# A nanobody against a Leuconostoc pyridoxamine 5'-phosphate oxidase family protein

Our starting design was a nanobody of 118 residues, modelled with all three CDR loops against a pyridoxamine 5'-phosphate oxidase family protein from Leuconostoc. Nothing here was measured: the structures and the effects on binding were all computed.

The target sequence, possibly a single domain of the protein: MLQKTLGILENVMVLSTVSESKALTTSVITFKQSRSESNVFYLVTAGDTQRVAQIRATGRAAFTTWYQAKTGQRISSNQVTATIIDDRELQHTLDKHPEIKELSDDFSHQVIIKLRVHTLIIESFRDQPRVMTFEN

The starting nanobody: QVQLVESGGGLVQAGGSLRLSCVVSGSGFSVAVLGWYRQAPGKQRELVAAINSGDITYYVDSVKGRFTISKDNAKKTVYLQMNSLKPEDTADYFCNLLFFRDGLRDVWGQGTQVTVSS

Modelled complex:
Amino acid sequence: MLQKTLGILENVMVLSTVSESKALTTSVITFKQSRSESNVFYLVTAGDTQRVAQIRATGRAAFTTWYQAKTGQRISSNQVTATIIDDRELQHTLDKHPEIKELSDDFSHQVIIKLRVHTLIIESFRDQPRVMTFEN
Amino acid sequence: QVQLVESGGGLVQAGGSLRLSCVVSGSGFSVAVLGWYRQAPGKQRELVAAINSGDITYYVDSVKGRFTISKDNAKKTVYLQMNSLKPEDTADYFCNLLFFRDGLRDVWGQGTQVTVSS
Repeated sequence: MLQKTLGILENVMVLSTVSESKALTTSVITFKQSRSESNVFYLVTAGDTQRVAQIRATGRAAFTTWYQAKTGQRISSNQVTATIIDDRELQHTLDKHPEIKELSDDFSHQVIIKLRVHTLIIESFRDQPRVMTFEN
Repeated sequence: QVQLVESGGGLVQAGGSLRLSCVVSGSGFSVAVLGWYRQAPGKQRELVAAINSGDITYYVDSVKGRFTISKDNAKKTVYLQMNSLKPEDTADYFCNLLFFRDGLRDVWGQGTQVTVSS
């Protein structure tokens, strides 16, 4: 039962971020893949959290998903550039990427985390792992 | 704000059918796990069925083959088609939207009563 339930969490990742002092933070967060850039993932969270402070300081992140029940696949990466989108850039980004609005109704105290994946690992119960690399 | 409004409950004889609807307003429909839970008097609320953004479904064993969860993305509505109803299906049925932001976030509807008479 638990394994099947975890497989239904398709739009959810475990996100890890790191401070300049190498302290790690791990969290579970819902994401939306960009409609225009397949290696870009958006997340929305409160701006006053540890993971936001860590991303502002280091730009470093890693993530993994659960194995999807239908395909038997999960994705992960530790080659990610993470950025925070807030203030002046926030509304422009929402206008350009309206899919982000599926993550929240209210951005007044929230920021967008943009994950740009450079190397993606695709793992499966059935097949050998695949590695995809992205130039930009 | 995200709001969930259920409808379609009622009184039905055993062997009958009902279709529950849950309309979602606000964000989350396209990224969350949407579910139906039920709670009989004196019992804990239990998951009945769930569906995610990719149409992957889950059913508790007691309803497999009788209940079908589905959704209409244009109407932001999730459905529970309940066939071959039994008296033990009698409960309040609740729609749920599950996502993660700053921890686990559940949004619940107010529920709709299903009563199955013998």

Residues are numbered sequentially along each chain, without an antibody numbering scheme. The binder's CDR1 lay along the target's Glu102 to Asp105, where a helix runs into a loop. CDR2 faced the target's N-terminal helix, the loop holding Glu10 and Asn11, and Ala69 and Lys70. From CDR3, Phe100 and Arg101 rested on the target's strands, while Asp102 formed a salt bridge with the target's Arg51.

## The CDR3 aromatics and the CDR2 face

Let's begin with Phe99Ser, a replacement predicted to leave the binder far less able to bind the target. The binder's Phe99 had only grazed the target's Thr30, and the mutant could not be placed on the target with confidence. So small a contact hardly explained the loss. The ring may instead have supported the shape of CDR3, which a small polar serine could not do.

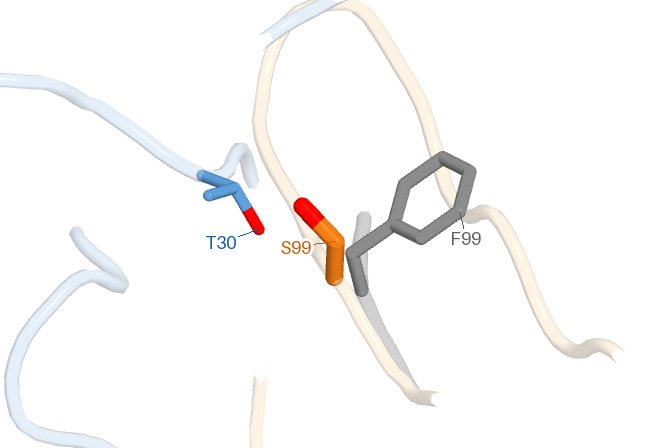
Phe99Ser laid onto the earlier design's pose near the target's Thr30, with the old side chain in gray, the new one in orange and target residues in blue. Here and below, any dashes link polar atoms that lie close in one sampled model; some don't hold up in repeat predictions, and the text doesn't count them.

With Tyr58Gln in place, the binder matched the best design so far in predicted binding. The tyrosine had rested on the target's Met1, whereas glutamine hydrogen-bonded to Thr5 and touched Ile8 in the target's helix. One modest contact seemed to have been traded for others of similar worth, and we kept the tyrosine.

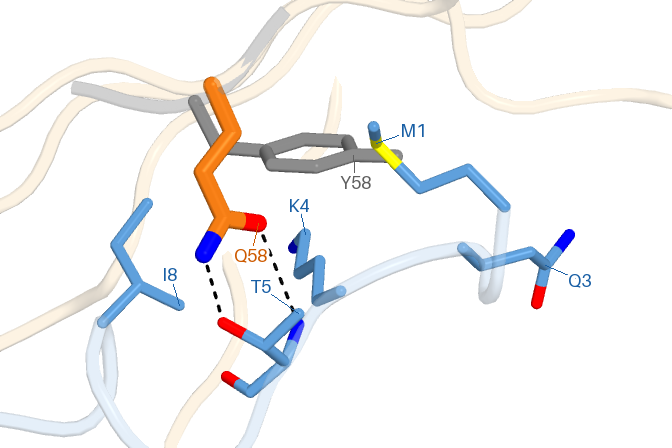
Tyr58Gln beside the target's Met1, Gln3, Lys4, Thr5 and Ile8.

When it came to Phe100Tyr, predicted binding stayed about where it was. Either ring sat against the target's Val12, Val28 and Ile29, with the backbone hydrogen-bonded to the target's Thr30. The added hydroxyl found no partner, so this hydrophobic patch apparently tolerated it without rewarding it. The binder's Ile56 also picked up a contact with the target's Ile8, but the replacement was not kept.

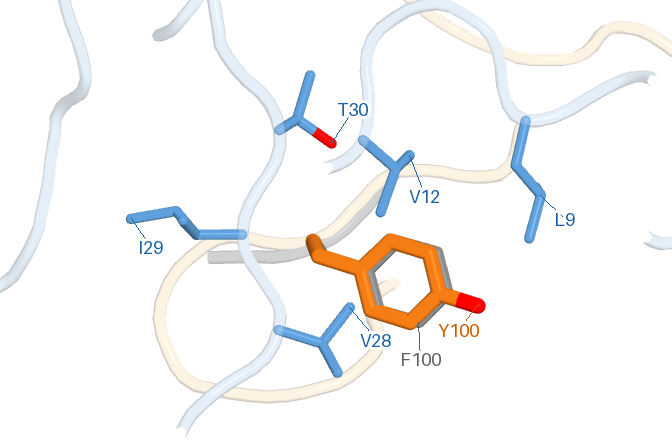
Phe100Tyr among the target's Leu9, Val12, Val28, Ile29 and Thr30.

The next mutant combined Ile56Leu with Phe100Tyr, and the predicted call was little change in binding. Tyrosine again reproduced the contacts of phenylalanine. The binder's Ile56 had touched the target's Ala69 and Lys70, while leucine reached only Ala69. Reshaping this hydrophobic side chain seemed to matter little, and the starting design remained our reference.

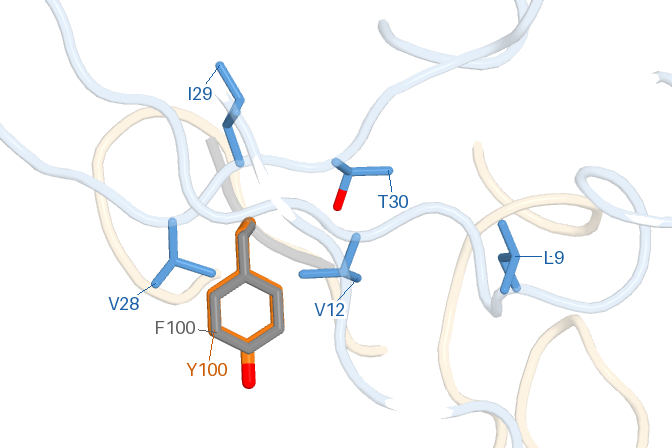
Phe100Tyr in the double mutant, with the target's Leu9, Val12, Val28, Ile29 and Thr30.

The Ser53Leu mutant was expected to be much less able to bind. The binder's serine had hydrogen-bonded to the target's Asn11, and with leucine no reliable binding mode emerged. Leucine cannot make that side-chain bond, and it may also have been too bulky for a position so close to the target's loop.

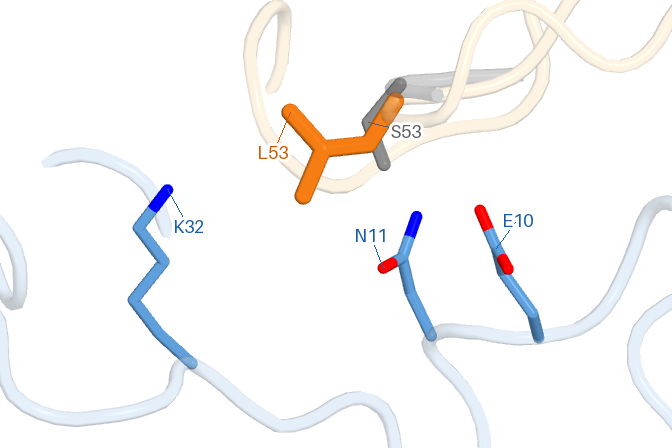
Ser53Leu with the target's Glu10, Asn11 and Lys32.

## CDR1 and CDR2 against the target's loops

With Ser27Arg, Gly28Val, Gly54Gln and Ile56Thr in place together, the binder was predicted to outperform the best design so far, and all four were carried forward. In CDR1, Ser27 had touched the target's Glu102 and Ser104 and hydrogen-bonded to Asp105. The longer arginine reached the backbone of the target's Lys101 and Ser104 and lay against Asp105, bringing positive charge to an acidic stretch. The binder's Val28 gave up glycine's backbone bond to the target's Glu102 and leaned on Ser104 instead.

In CDR2, Gly54 had bonded through its backbone to the target's Glu10. Glutamine lay against that glutamate and made a backbone bond to the target's Lys70. The binder's Thr56 kept isoleucine's contact with Lys70, lost Ala69 and added a hydrogen bond to Glu10. Nearby, the target's Asn11 switched partners, from the binder's Ser53 to the backbone of its Val31. With so much changing at once, no single replacement could take the credit.

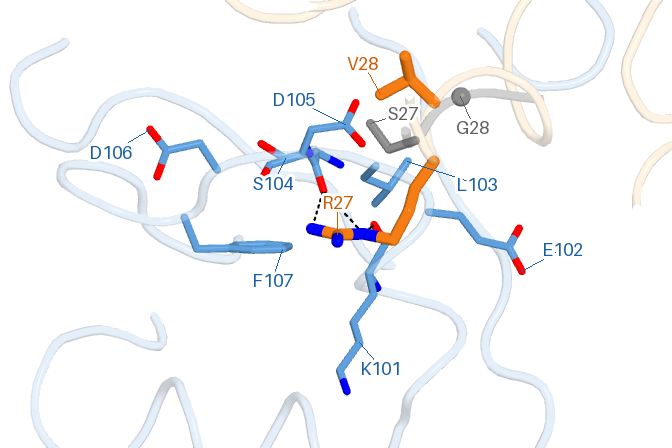
Ser27Arg and Gly28Val along the target's Lys101 to Phe107.

As for Ser53Gly, computed binding stayed roughly level. By now the binder's serine only brushed the target's Asn11, and glycine made no lasting contact at all. In this background the hydroxyl appeared dispensable, which suggested that size had been the trouble with leucine. Serine stayed.

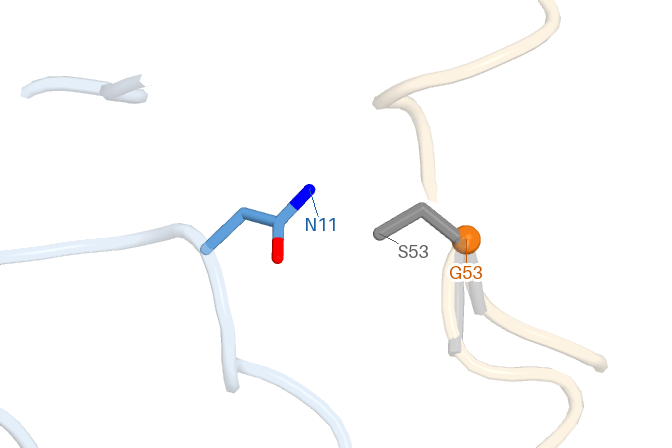
Ser53Gly next to the target's Asn11.

Then we looked at Asn52Phe, which was predicted to reduce binding. The binder's asparagine had rested on the target's Ile8 and hydrogen-bonded both to its backbone and to Glu10. Phenylalanine merely lay against Glu10. The binder's Val31 and Gln54 also lost their backbone bonds to the target, although its Ser53 regained the bond to Asn11. A large nonpolar ring was probably a poor substitute for a compact amide among these polar partners.

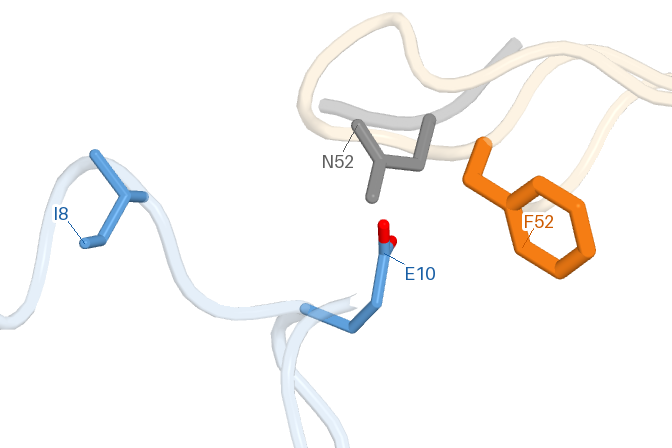
Asn52Phe with the target's Ile8 and Glu10.

## The base and tip of CDR3

Leu98Phe together with Asp102Tyr was predicted to leave the binder far less able to bind. At position 98, phenylalanine made fuller contact with the target's Leu9 than leucine had. At the loop's tip, however, the binder's Asp102 had hydrogen-bonded to the target's Thr45 and the backbone of Ala46, and paired with Arg51. Tyrosine surrendered all of this for a contact with the target's Thr49. Losing a well-matched carboxylate was the likelier cause, though the two replacements were never separated.

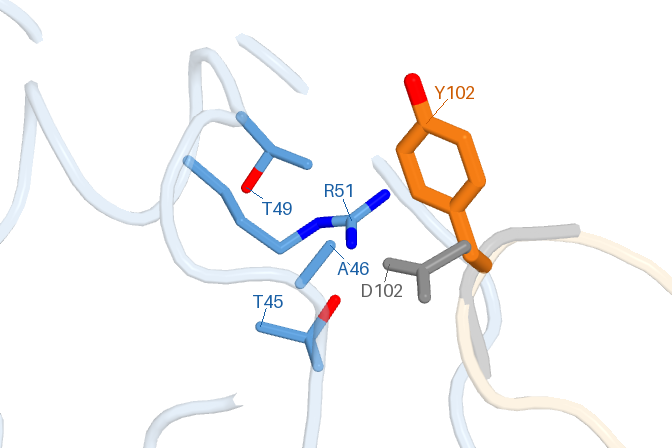
Asp102Tyr with the target's Thr45, Ala46, Thr49 and Arg51.

With Thr57Ala and Leu98Asp in place, the binder fell well short of the best design so far in the predictions. Position 57 had no stable contact with the target before or after, and aspartate lost the light touch that the binder's Leu98 had made on the target's Leu9. Contacts shifted elsewhere too, including loss of the bond from the binder's Thr56 to the target's Glu10. A charge at a hydrophobic spot near the base of CDR3 may have unsettled the loop, but a cost from Thr57Ala could not be excluded.

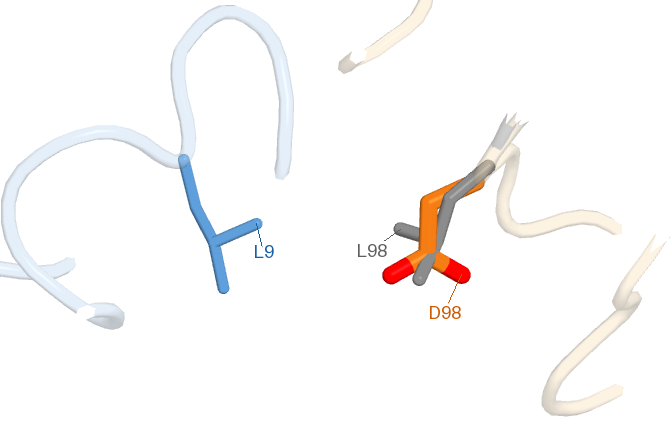
Leu98Asp near the target's Leu9.

## CDR1 beside Glu102 and Asp105

When it came to Gly26Asp, predicted binding got much worse. The binder's glycine had scarcely met the target's Asp105, and aspartate put a negative charge right against it. The target's Ser104 also lost its contact with the binder's Val28 and its hydrogen bond with the binder's Arg101. Repulsion between the carboxylates was the natural reading.

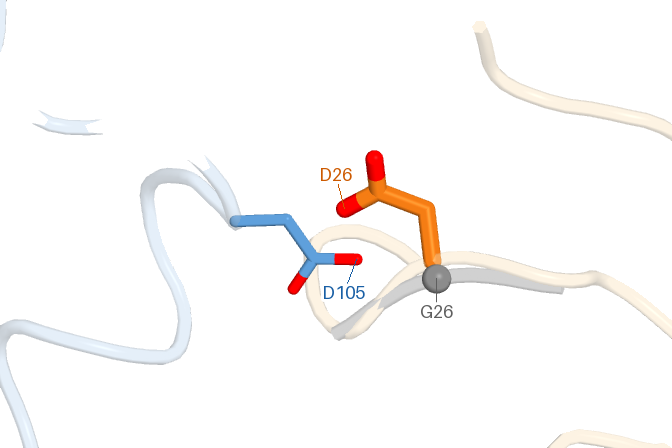
Gly26Asp beside the target's Asp105.

For Ser30Ala, the predicted call was enhanced binding, and this mutant became the best design so far. The binder's serine had hydrogen-bonded to the target's Glu102. Alanine kept the contact without the bond, while the backbone of the binder's Val28 gained a bond to the target's Asp105. Notice that a hydrogen bond need not be a net gain, since both partners must give up water to make it. A methyl group may simply have let the loop settle better.

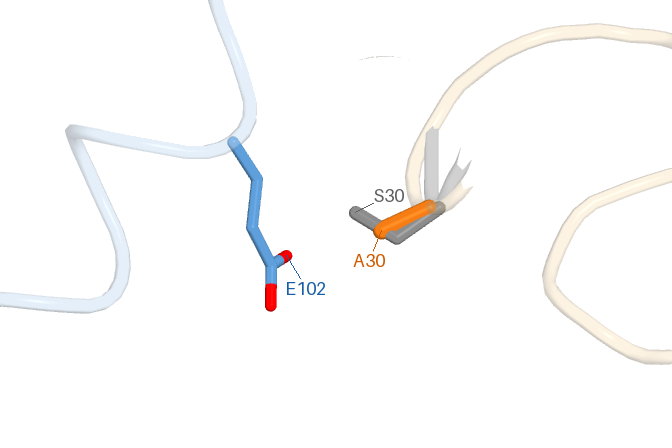
Ser30Ala against the target's Glu102.

The mutant carrying Val28Gly and Ala30Ser was expected to be far less able to bind. Both positions returned to their starting residues and to their old hydrogen bonds with the target's Glu102. In exchange, position 28 lost its contacts with the target's Ser104 and Asp105, and the binder's Gln54 lost its bond to the target's Lys70. The drop was larger than the gain from Ser30Ala alone, hinting that valine contributed too, perhaps by making CDR1 less flexible.

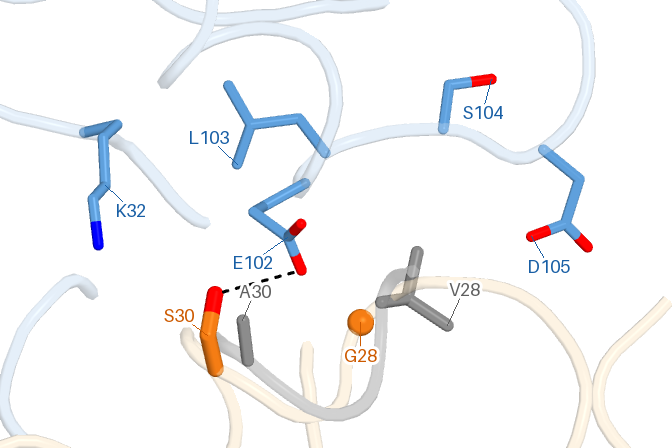
Val28Gly and Ala30Ser with the target's Lys32 and Glu102 to Asp105.

## Light contacts around the three loops

With Asp55Pro and Phe99Pro in place, the binder was predicted to underperform the best design so far by a wide margin. The original residues had only skimmed the target's Lys70 and Thr30, respectively, and the mutant had no convincing modelled position on the target. Proline restricts the backbone and removes its amide hydrogen, so either loop could have been distorted. The result also fitted the earlier loss on removing the binder's Phe99 ring.

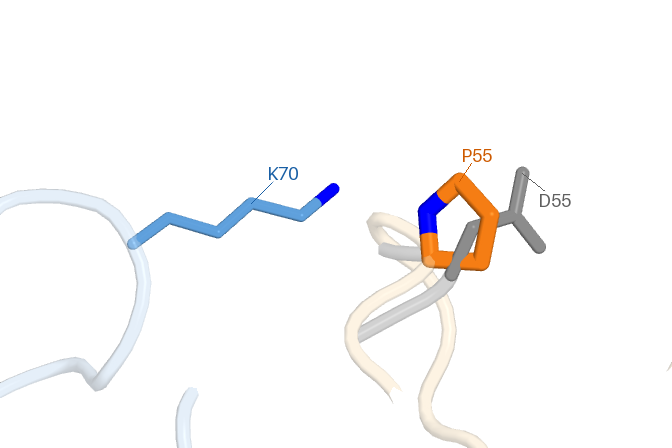
Asp55Pro laid onto the earlier design's pose near the target's Lys70.

With Gly26Lys and Ser53Ala, computed binding got better, and both were carried forward. Where glycine had hardly touched the target's Asp105, lysine lay against it and formed a salt bridge. Alanine, like serine, only brushed the target's Asn11. The binder's Val28 traded its backbone bond to Asp105 for contact with the target's Leu103. Charge pairing was a plausible explanation, given how aspartate had fared at position 26, but the lysine was never tried alone.

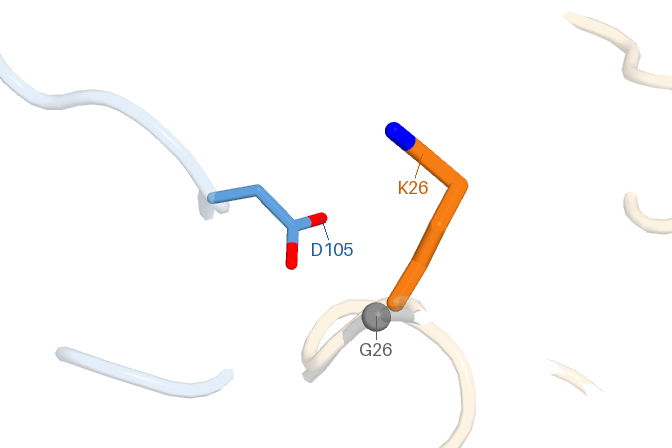
Gly26Lys beside the target's Asp105.

We also looked at Leu98Pro, which was predicted to reduce binding sharply. The binder's leucine had made only glancing contact with the target's Leu9, yet the proline mutant could not be confidently positioned. As with Phe99, the residue's main job may have been to support CDR3, here through a backbone shape that proline could not adopt.

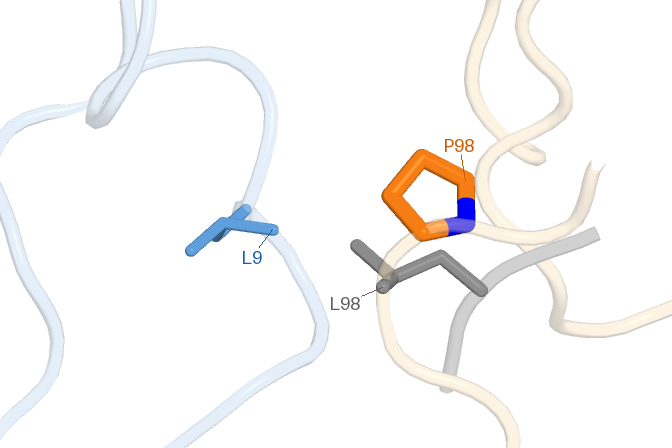
Leu98Pro laid onto the earlier design's pose near the target's Leu9.

## What this target wants from a binder

The best design overall carried Gly26Lys, Ser27Arg, Gly28Val, Ser30Ala, Ser53Ala, Gly54Gln and Ile56Thr. It was predicted to bind far better than the starting design, with a confidently modelled interface.

Its sequence: QVQLVESGGGLVQAGGSLRLSCVVSKRVFAVAVLGWYRQAPGKQRELVAAINAQDTTYYVDSVKGRFTISKDNAKKTVYLQMNSLKPEDTADYFCNLLFFRDGLRDVWGQGTQVTVSS

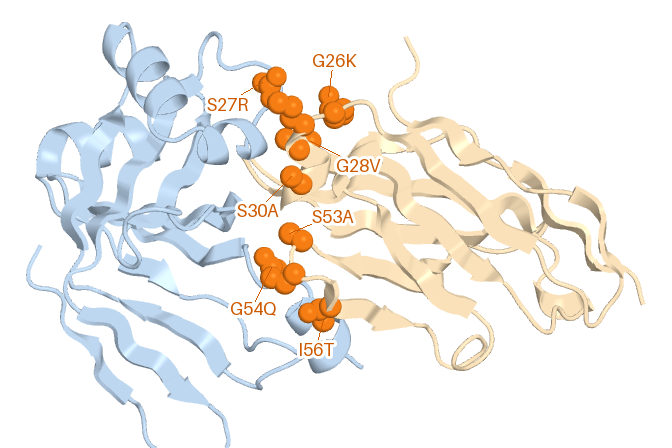
The final complex, with the target in pale blue, the binder in pale orange and the side chains that differ from the start as orange spheres.

In CDR1, the predictions favored positive side chains at binder positions 26 and 27, facing the target's acidic loop around Asp105. They favored compact nonpolar residues at 28 and 30, lying with the binder's Val31 along the target's Glu102 to Ser104. In CDR2, they favored asparagine at 52 and a small residue at 53, with polar Gln54 and Thr56, gained as part of a group, between the target's Glu10 and Lys70.

In CDR3, the favored arrangement was an aromatic ring at 100 on the target's hydrophobic patch around Val12, Val28 and Ile29, and aspartate at 102 facing the target's Arg51. The binder's Arg101 also contributed contacts but was never varied. The predictions argued against negative charge at binder position 26, bulky hydrophobic residues at 52 or 53, and proline at 98. They also favored leaving the binder's Leu98 and Phe99 alone: both hardly touched the target, yet every mutant that changed either was predicted to bind far worse.